The starting design was a nanobody (VHH) of 116 residues, set against a two-component response regulator from Gammaproteobacteria, possibly just one domain of that protein.

Target: MRSKLLIVEGNQDIAGILADYFEVQGAEVDFATNGELGFKLALESNFDAIILDLMLPKMDGLSVAKELRKQGCTTPILMLTALDDKQDLLNGFESGADDYLAKPFDLDVLNARISALIKRQQGRRSLRHIKIRQPRVKHG

Starting nanobody, numbered sequentially along the chain: QVQLQESGGGLVQAGGSLRLSCVASGRSISDYTMVWFRQAPGKERKFVAAIHRSNTMYAESVKGRFTISRDNAKNTVHLQMNSLKPEDTAVYYCHSGDGSKKHHYWGKGTQVTVSS

This is the structural model for those sequences.
Amino acid sequence: MRSKLLIVEGNQDIAGILADYFEVQGAEVDFATNGELGFKLALESNFDAIILDLMLPKMDGLSVAKELRKQGCTTPILMLTALDDKQDLLNGFESGADDYLAKPFDLDVLNARISALIKRQQGRRSLRHIKIRQPRVKHG
Amino acid sequence: QVQLQESGGGLVQAGGSLRLSCVASGRSISDYTMVWFRQAPGKERKFVAAIHRSNTMYAESVKGRFTISRDNAKNTVHLQMNSLKPEDTAVYYCHSGDGSKKHHYWGKGTQVTVSS
Repeated sequence: MRSKLLIVEGNQDIAGILADYFEVQGAEVDFATNGELGFKLALESNFDAIILDLMLPKMDGLSVAKELRKQGCTTPILMLTALDDKQDLLNGFESGADDYLAKPFDLDVLNARISALIKRQQGRRSLRHIKIRQPRVKHG
Repeated sequence: QVQLQESGGGLVQAGGSLRLSCVASGRSISDYTMVWFRQAPGKERKFVAAIHRSNTMYAESVKGRFTISRDNAKNTVHLQMNSLKPEDTAVYYCHSGDGSKKHHYWGKGTQVTVSS
């Protein structure tokens, strides 16, 4: 089954490189060039993971992650952040992001991190039938 | 209609250098992402370097040793490979996509062999 990824990245050149890379890896990729569009697309479609740049026009990545979680979105989020932003890493986890990767980053490491997040979410879905009841329908 | 042709591969001793070229036709490279991938025998194709307009990205294993560049006048992308290691031995492929669309164009590949 092909993974479906949302890439939220304001730099179109970087977005293009990411798209070609992940499509060669077998993924289906959609884009948002700013946080507002990323938020909208993440709610309108089912993605297996979101690659979310922290520094976005209009609506920053922390705000996107927080608002998605408020809307009940459980899609794994990997945040791309600047190397010197230890505090942004901590704020990212408070926002509901599941992992982060500092810029500049290795595309193979990004792929490995994304794959791990998708696999963990699939395992989490399998485990939700153990003693602890969860909603069977994910909120929007 | 899009065609990519690589050249510049060969046999080189460890520590040496090679310069690969990828000539494109049917598409202006200035408007599209151009990527080098490599495939070692028995292994999956792996990302090496990419260029789109002013932005470049490199696999960690090649950073500082390889440089991707382009010559828009000749519609050619180059990969300068310095400080080559036996682990760099692979067929190197030039790739161009149409940005999240289903069209992916590949060259035939050029063999690079690095002897210890």

The nanobody lay along a target helix that presented hydrophobic Ile17, Tyr21 and Val24 among acidic Asp13, Asp20 and Glu23. Its CDR2 covered the Asp13 end, Thr33 of CDR1 sat over the middle, and CDR3 met Asp20 and Glu23. Framework residues also took part, with Phe37 and Trp106 against the target's Val24, and Phe47 against its Tyr21 and Leu107. All structures and binding effects here came from computational prediction, not from measurement.

## Trial 1: position 53

Within the binder, the Arg53→Gly edit increased the predicted affinity for the target. In CDR2, arginine had rested against the target's Asp13 without forming a salt bridge, whereas glycine only grazed it. A backbone hydrogen bond from framework Glu60 to the target's Asp106 also disappeared. These losses did not explain the gain, though glycine may have eased the loop's shape. This design became the running best.

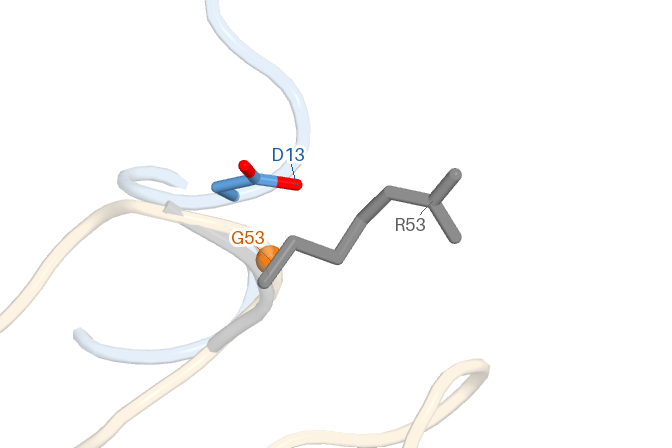
Arg53→Gly beside Asp13, with the old side chain in gray, the new one in orange and target residues in blue. Dashes in these pictures mark polar contacts in a single prediction; only those that persist from model to model count as bonds in the text.

## Trial 2: positions 57, 97 and 102

Met57→Val/Gly97→Lys/Lys102→Tyr amounted to a large downgrade to predicted binding, leaving no reliable placement on the target. Met57 of CDR2 had nestled among the target's Ile14, Ile17, Phe105 and Leu107, a patch that shorter valine might struggle to fill. In CDR3, the Gly97 backbone had hydrogen-bonded to the target's Asp20, while Lys102 had no lasting contact. No single edit could be blamed.

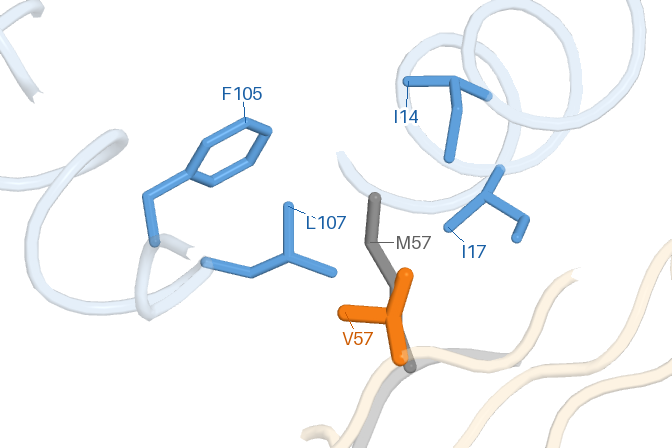
Met57→Val with the target's Ile14, Ile17, Phe105 and Leu107.

## Trial 3: positions 102 and 104

Owing to Lys102→Tyr/His104→Tyr, the modelled complex weakened greatly and lost its defined arrangement. His104 of CDR3 had leaned on the target's Glu23. A larger ring there, or the loss of lysine's charge near an acidic surface, might have been responsible.

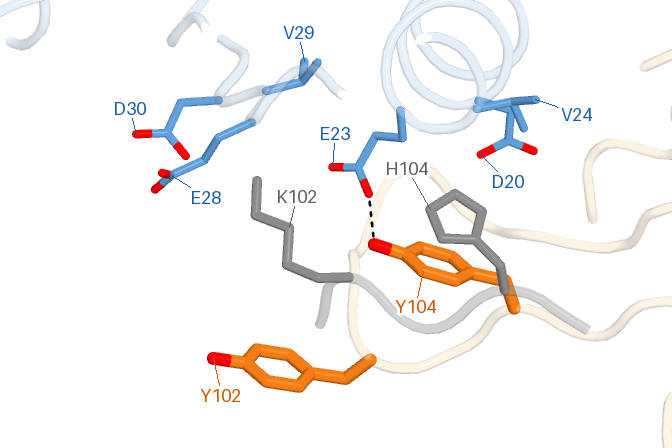
His104→Tyr and Lys102→Tyr near the target's Asp20, Glu23, Val24 and Glu28 to Asp30.

## Trial 4: position 52

With His52→Phe, the binder was predicted to bind far less tightly. Histidine had lain in CDR2 against the target's Asp13 and Ile17. Phenylalanine kept a ring but gave up the polar nitrogens, and with no trustworthy docking to inspect, the cause remained unclear.

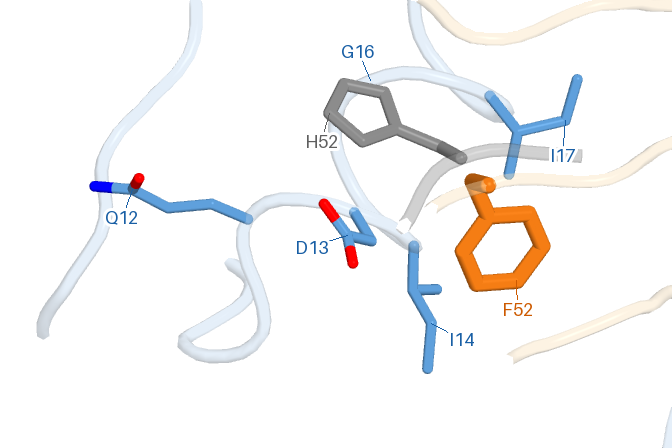
His52→Phe with the target's Gln12, Asp13, Ile14, Gly16 and Ile17.

## Trial 5: positions 52 and 55

The binder was altered by His52→Phe/Asn55→Glu, and its predicted grip stayed about as it was. Phe52 now touched the target's Gly16 as well as Asp13 and Ile17. Glu55 traded asparagine's hydrogen bond to Asp13 for one to the target's Asn11. Binder Ser54 took up hydrogen bonding to Asp13, and the Glu60 backbone bond returned.

Since Phe52 alone had fared so badly, Glu55 compensated for it, perhaps by letting CDR2 resettle. Neither edit was carried forward.

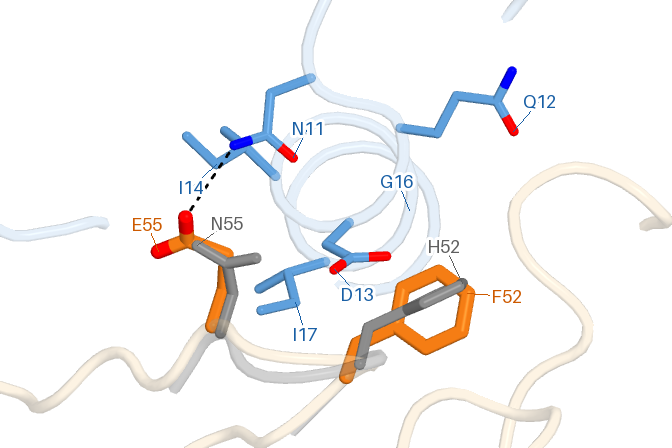
Asn55→Glu and His52→Phe with the target's Asn11 to Ile14, Gly16 and Ile17.

## Trial 6: positions 50, 97 and 102

Checked in silico, Ala50→Val/Gly97→Ser/Lys102→Ile looked like a severe downgrade, with no dependable binding mode. Ala50 of CDR2 had sat directly against the target's Ile17, where branched valine might not fit. Serine could also have disturbed the backbone through which Gly97 reached Asp20, but the edits were not separated.

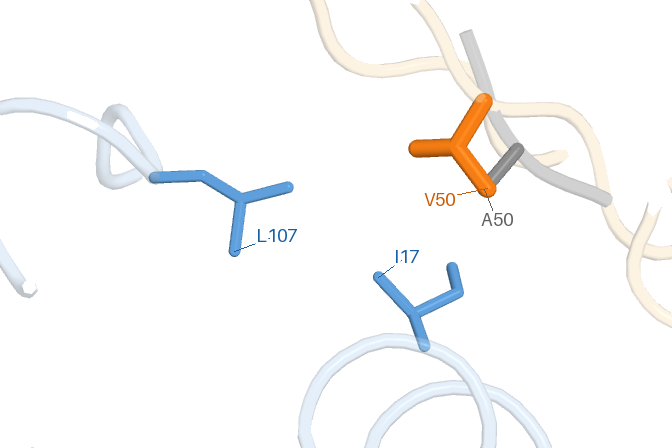
Ala50→Val with the target's Ile17 and Leu107.

## Trial 7: positions 50, 53 and 97

The Ala50→Met/Gly53→Asp/Gly97→Pro edits sharply decreased the binder's predicted affinity, and its position became uncertain. Each was a plausible liability. Methionine added bulk against the target's Ile17, aspartate brought a like charge near Asp13, and proline restricted the CDR3 backbone that had bonded to Asp20.

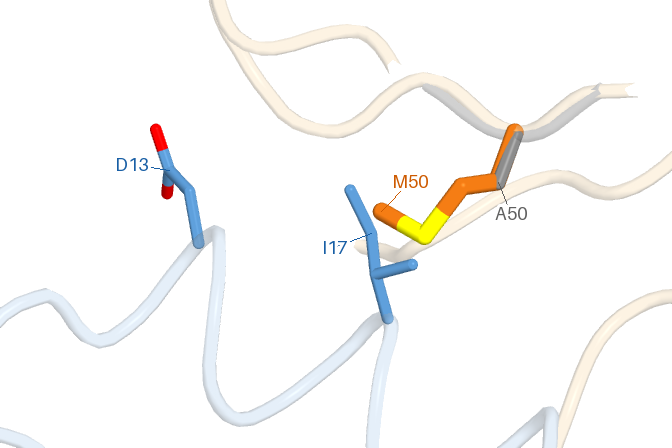
Ala50→Met with the target's Asp13 and Ile17, the variant laid onto the earlier design's pose.

## Trial 8: position 104

His104→Arg was a major downgrade to computed binding. Arginine kept histidine's contact with the target's Glu23 and added a hydrogen bond to that residue's backbone, but formed no salt bridge. The contacts did not account for the drop, which showed that a positive charge beside an acid was no guarantee of improvement.

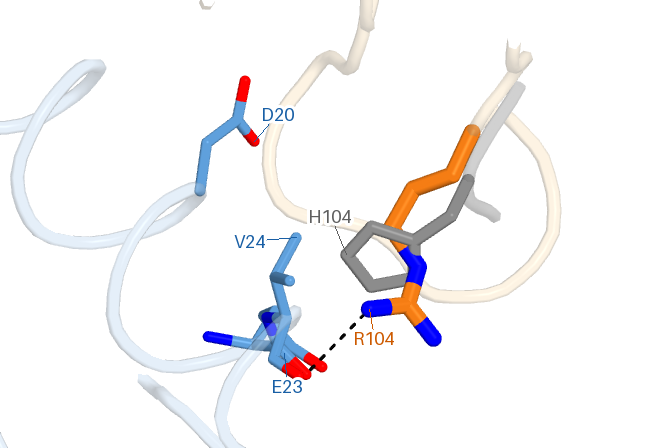
His104→Arg with the target's Asp20, Glu23 and Val24.

## Trial 9: position 95

Owing to His95→Lys, the complex was expected to weaken drastically, and no convincing arrangement emerged. His95, at the base of CDR3, had bordered both Asp20 and Val24 of the target. A compact polar ring probably suited this boundary between charged and hydrophobic surface better than a long, flexible cation did.

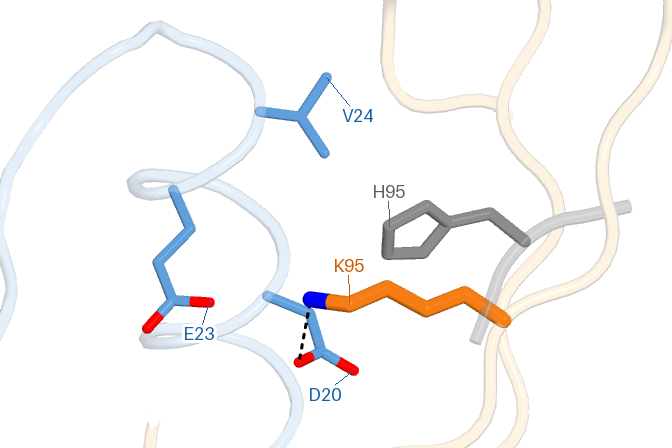
His95→Lys with the target's Asp20, Glu23 and Val24.

## Trial 10: position 50

With Ala50→Phe, the binder appeared to bind much less tightly in the prediction, which could no longer place it securely. This time the edit stood alone. Together with the valine and methionine variants, it suggested that the space against the target's Ile17 held little more than a methyl group.

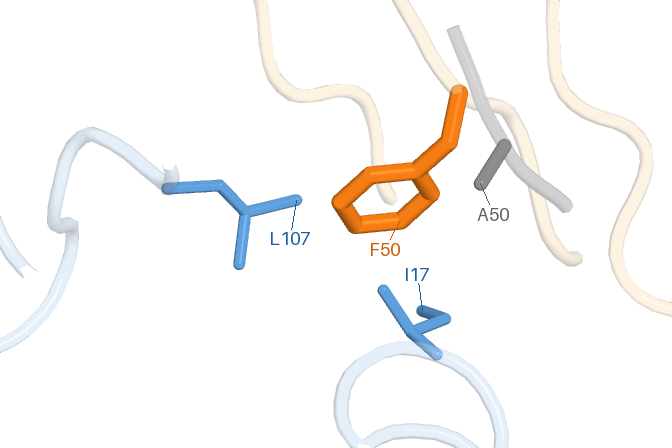
Ala50→Phe with the target's Ile17 and Leu107.

## Trial 11: positions 33, 96 and 97

The binder was altered by Thr33→Asn/Ser96→Asn/Gly97→Tyr, and its modelled grip loosened considerably. Asn33 hydrogen-bonded to the target's Asp20 but lost threonine's contact with Gly16. Asn96 brushed Asp20, which serine had not steadily reached. Tyr97 bonded to the target's Glu23 but gave up glycine's backbone bond to Asp20. Binder His95 and Glu60 also gained hydrogen bonds, so more bonds did not mean a better design.

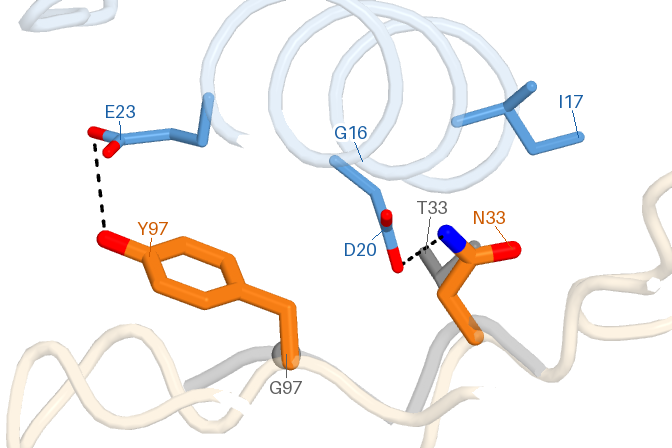
Thr33→Asn and Gly97→Tyr with the target's Gly16, Ile17, Asp20 and Glu23.

## Trial 12: positions 53 and 102

In silico, Gly53→Val/Lys102→Tyr looked like a steep downgrade and gave no settled complex. Gly53 had only skimmed the target's Asp13 and Lys102 had no stable partner, so contacts explained little. Every variant replacing Lys102 had fared badly, but always alongside other edits.

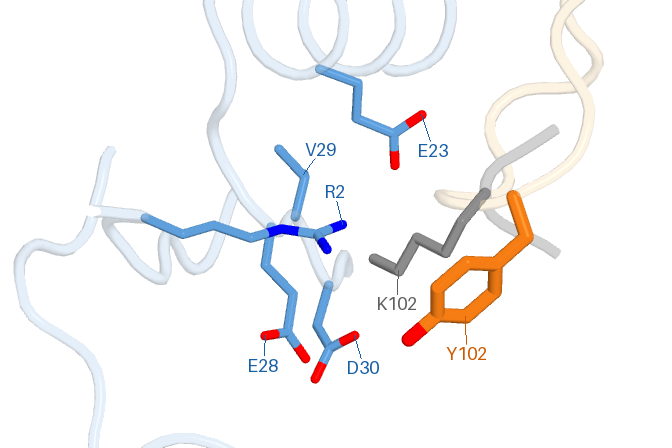
Lys102→Tyr with the target's Arg2, Glu23, Glu28, Val29 and Asp30.

## Trial 13: positions 35, 96 and 104

Within the binder, Val35→Arg/Ser96→Asn/His104→Val greatly decreased the predicted affinity and left the docking unresolved. Val35 of CDR1 had just reached the target's Asp20, Ser96 had made no regular contact, and His104 had met Glu23. Arginine may have been too long for its site, or valine a poor substitute beside the acid.

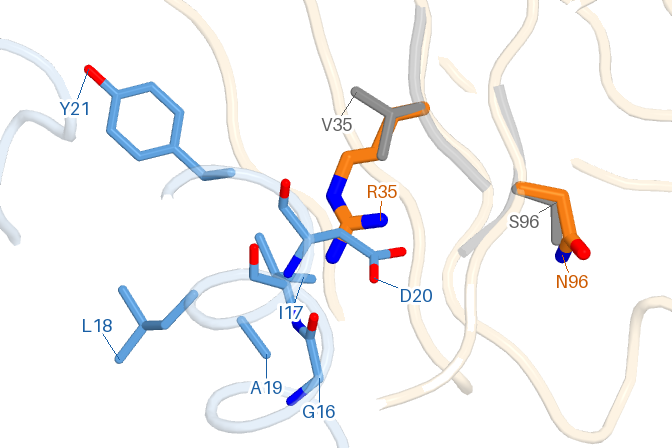
Val35→Arg and Ser96→Asn with the target's Gly16 to Tyr21, the variant laid onto the earlier design's pose.

## Trial 14: position 33

Thr33→Arg came out as a large downgrade to predicted binding. Arginine retained threonine's contacts with the target's Gly16, Ile17 and Asp20, adding a salt bridge to Asp20 and a hydrogen bond to the Gly16 backbone. These looked favorable, so the cost presumably lay elsewhere, perhaps in fitting a larger side chain so close to the helix.

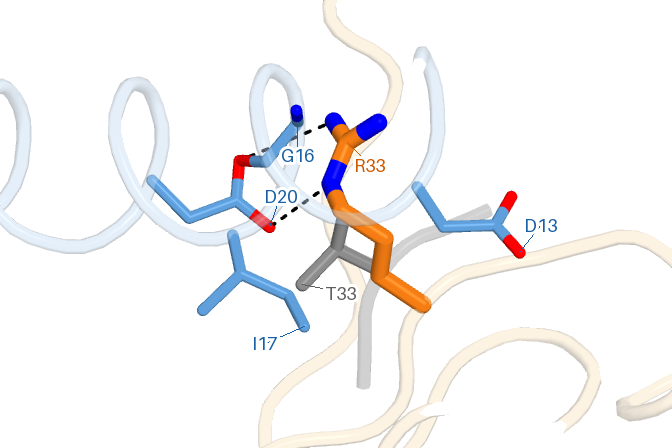
Thr33→Arg with the target's Asp13, Gly16, Ile17 and Asp20.

## Trial 15: position 104

Owing to His104→Leu, the computed complex weakened, though less than it had with arginine. Histidine had rested on the target's Glu23, whereas leucine made only glancing contact with it and Asp20. New hydrogen bonds from binder Ser54 to Asp13 and His95 to Asp20 did not compensate. This acidic spot seemed to prefer a compact polar ring.

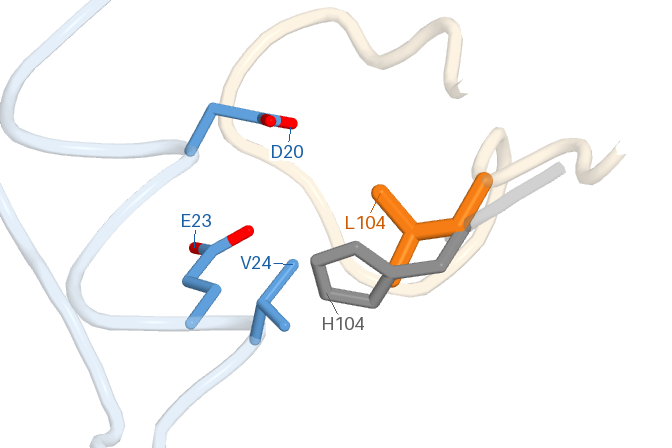
His104→Leu with the target's Asp20, Glu23 and Val24.

## Trial 16: positions 52 and 99

With His52→Leu/Gly99→Ser, the binder was predicted to bind more tightly. Leu52 kept the contacts with the target's Asp13 and Ile17 and added Gly16, where the lack of a side chain could leave room for it. In CDR3, Gly99 had only grazed the target's Asp20 and Phe31, but Ser99 hydrogen-bonded to Glu23. Binder His95 shifted into a hydrogen bond with Asp20, and the Glu60 backbone bond returned. Either edit might have driven the gain, and both entered the running best.

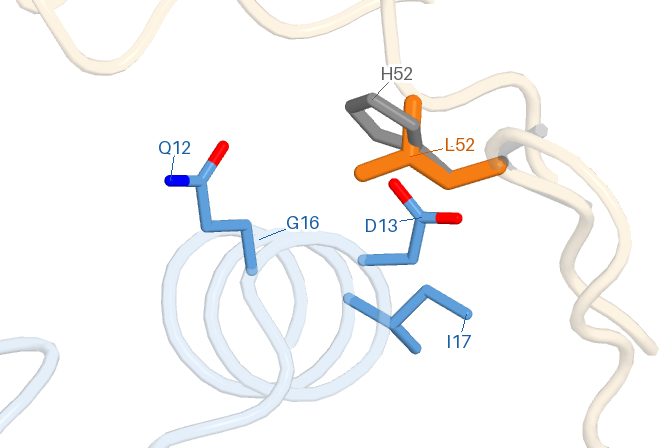
His52→Leu with the target's Gln12, Asp13, Gly16 and Ile17, the old binder laid onto the new pose.

## Trial 17: positions 29, 55 and 103

The binder was altered by Ile29→Phe/Asn55→Glu/His103→Glu, and its predicted grip tightened. Glu55 again exchanged a hydrogen bond to the target's Asp13 for one to Asn11, whose amide could donate to a carboxylate, while staying against Asp13 and Ile14. The Glu60 backbone bond was lost. Positions 29 in CDR1 and 103 in CDR3 had no persistent target contact before or after, but indirect effects were possible, so Glu55 could not take sole credit. All three edits were kept.

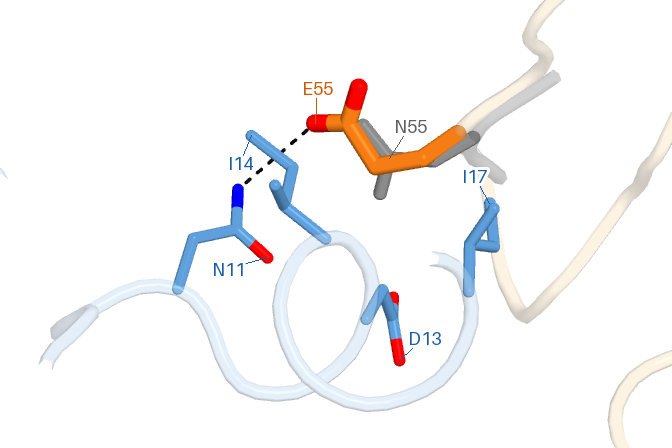
Asn55→Glu with the target's Asn11, Asp13, Ile14 and Ile17.

## The design and its target

The overall best carried Ile29→Phe/His52→Leu/Arg53→Gly/Asn55→Glu/Gly99→Ser/His103→Glu. It was predicted to bind far better than the starting design, through a well-defined interface.

Final nanobody: QVQLQESGGGLVQAGGSLRLSCVASGRSFSDYTMVWFRQAPGKERKFVAAILGSETMYAESVKGRFTISRDNAKNTVHLQMNSLKPEDTAVYYCHSGDSSKKEHYWGKGTQVTVSS

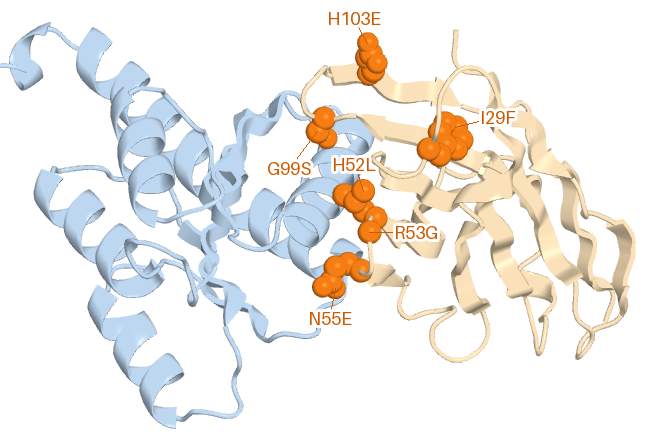
The final complex, with the target in pale blue, the binder in pale orange and side chains that differ from the start as orange spheres.

The predictions favored a close fit around the target's Ile17, with small Thr33 and Ala50 beside hydrophobic Leu52 and Met57. The framework aromatics Phe37, Phe47 and Trp106, never edited, covered the target's Val24, Tyr21 and Leu107. Near the target's Asn11 and Asp13, the favored design paired a hydrogen-bond acceptor at binder position 55 with glycine at 53.

At the target's Asp20 and Glu23, the predictions favored compact polar partners: His95, Ser99 and His104. Binder Lys102 ended up forming a salt bridge with Glu23 and a hydrogen bond to the target's Val29 backbone. Keeping Gly97 and Lys102 looked prudent, although neither was changed alone.

The predictions disfavored bulk at position 50, leucine at 104, and phenylalanine at 52 without Glu55. Despite the target's acidic face, they also strongly disfavored long positive side chains at 33, 95 and 104.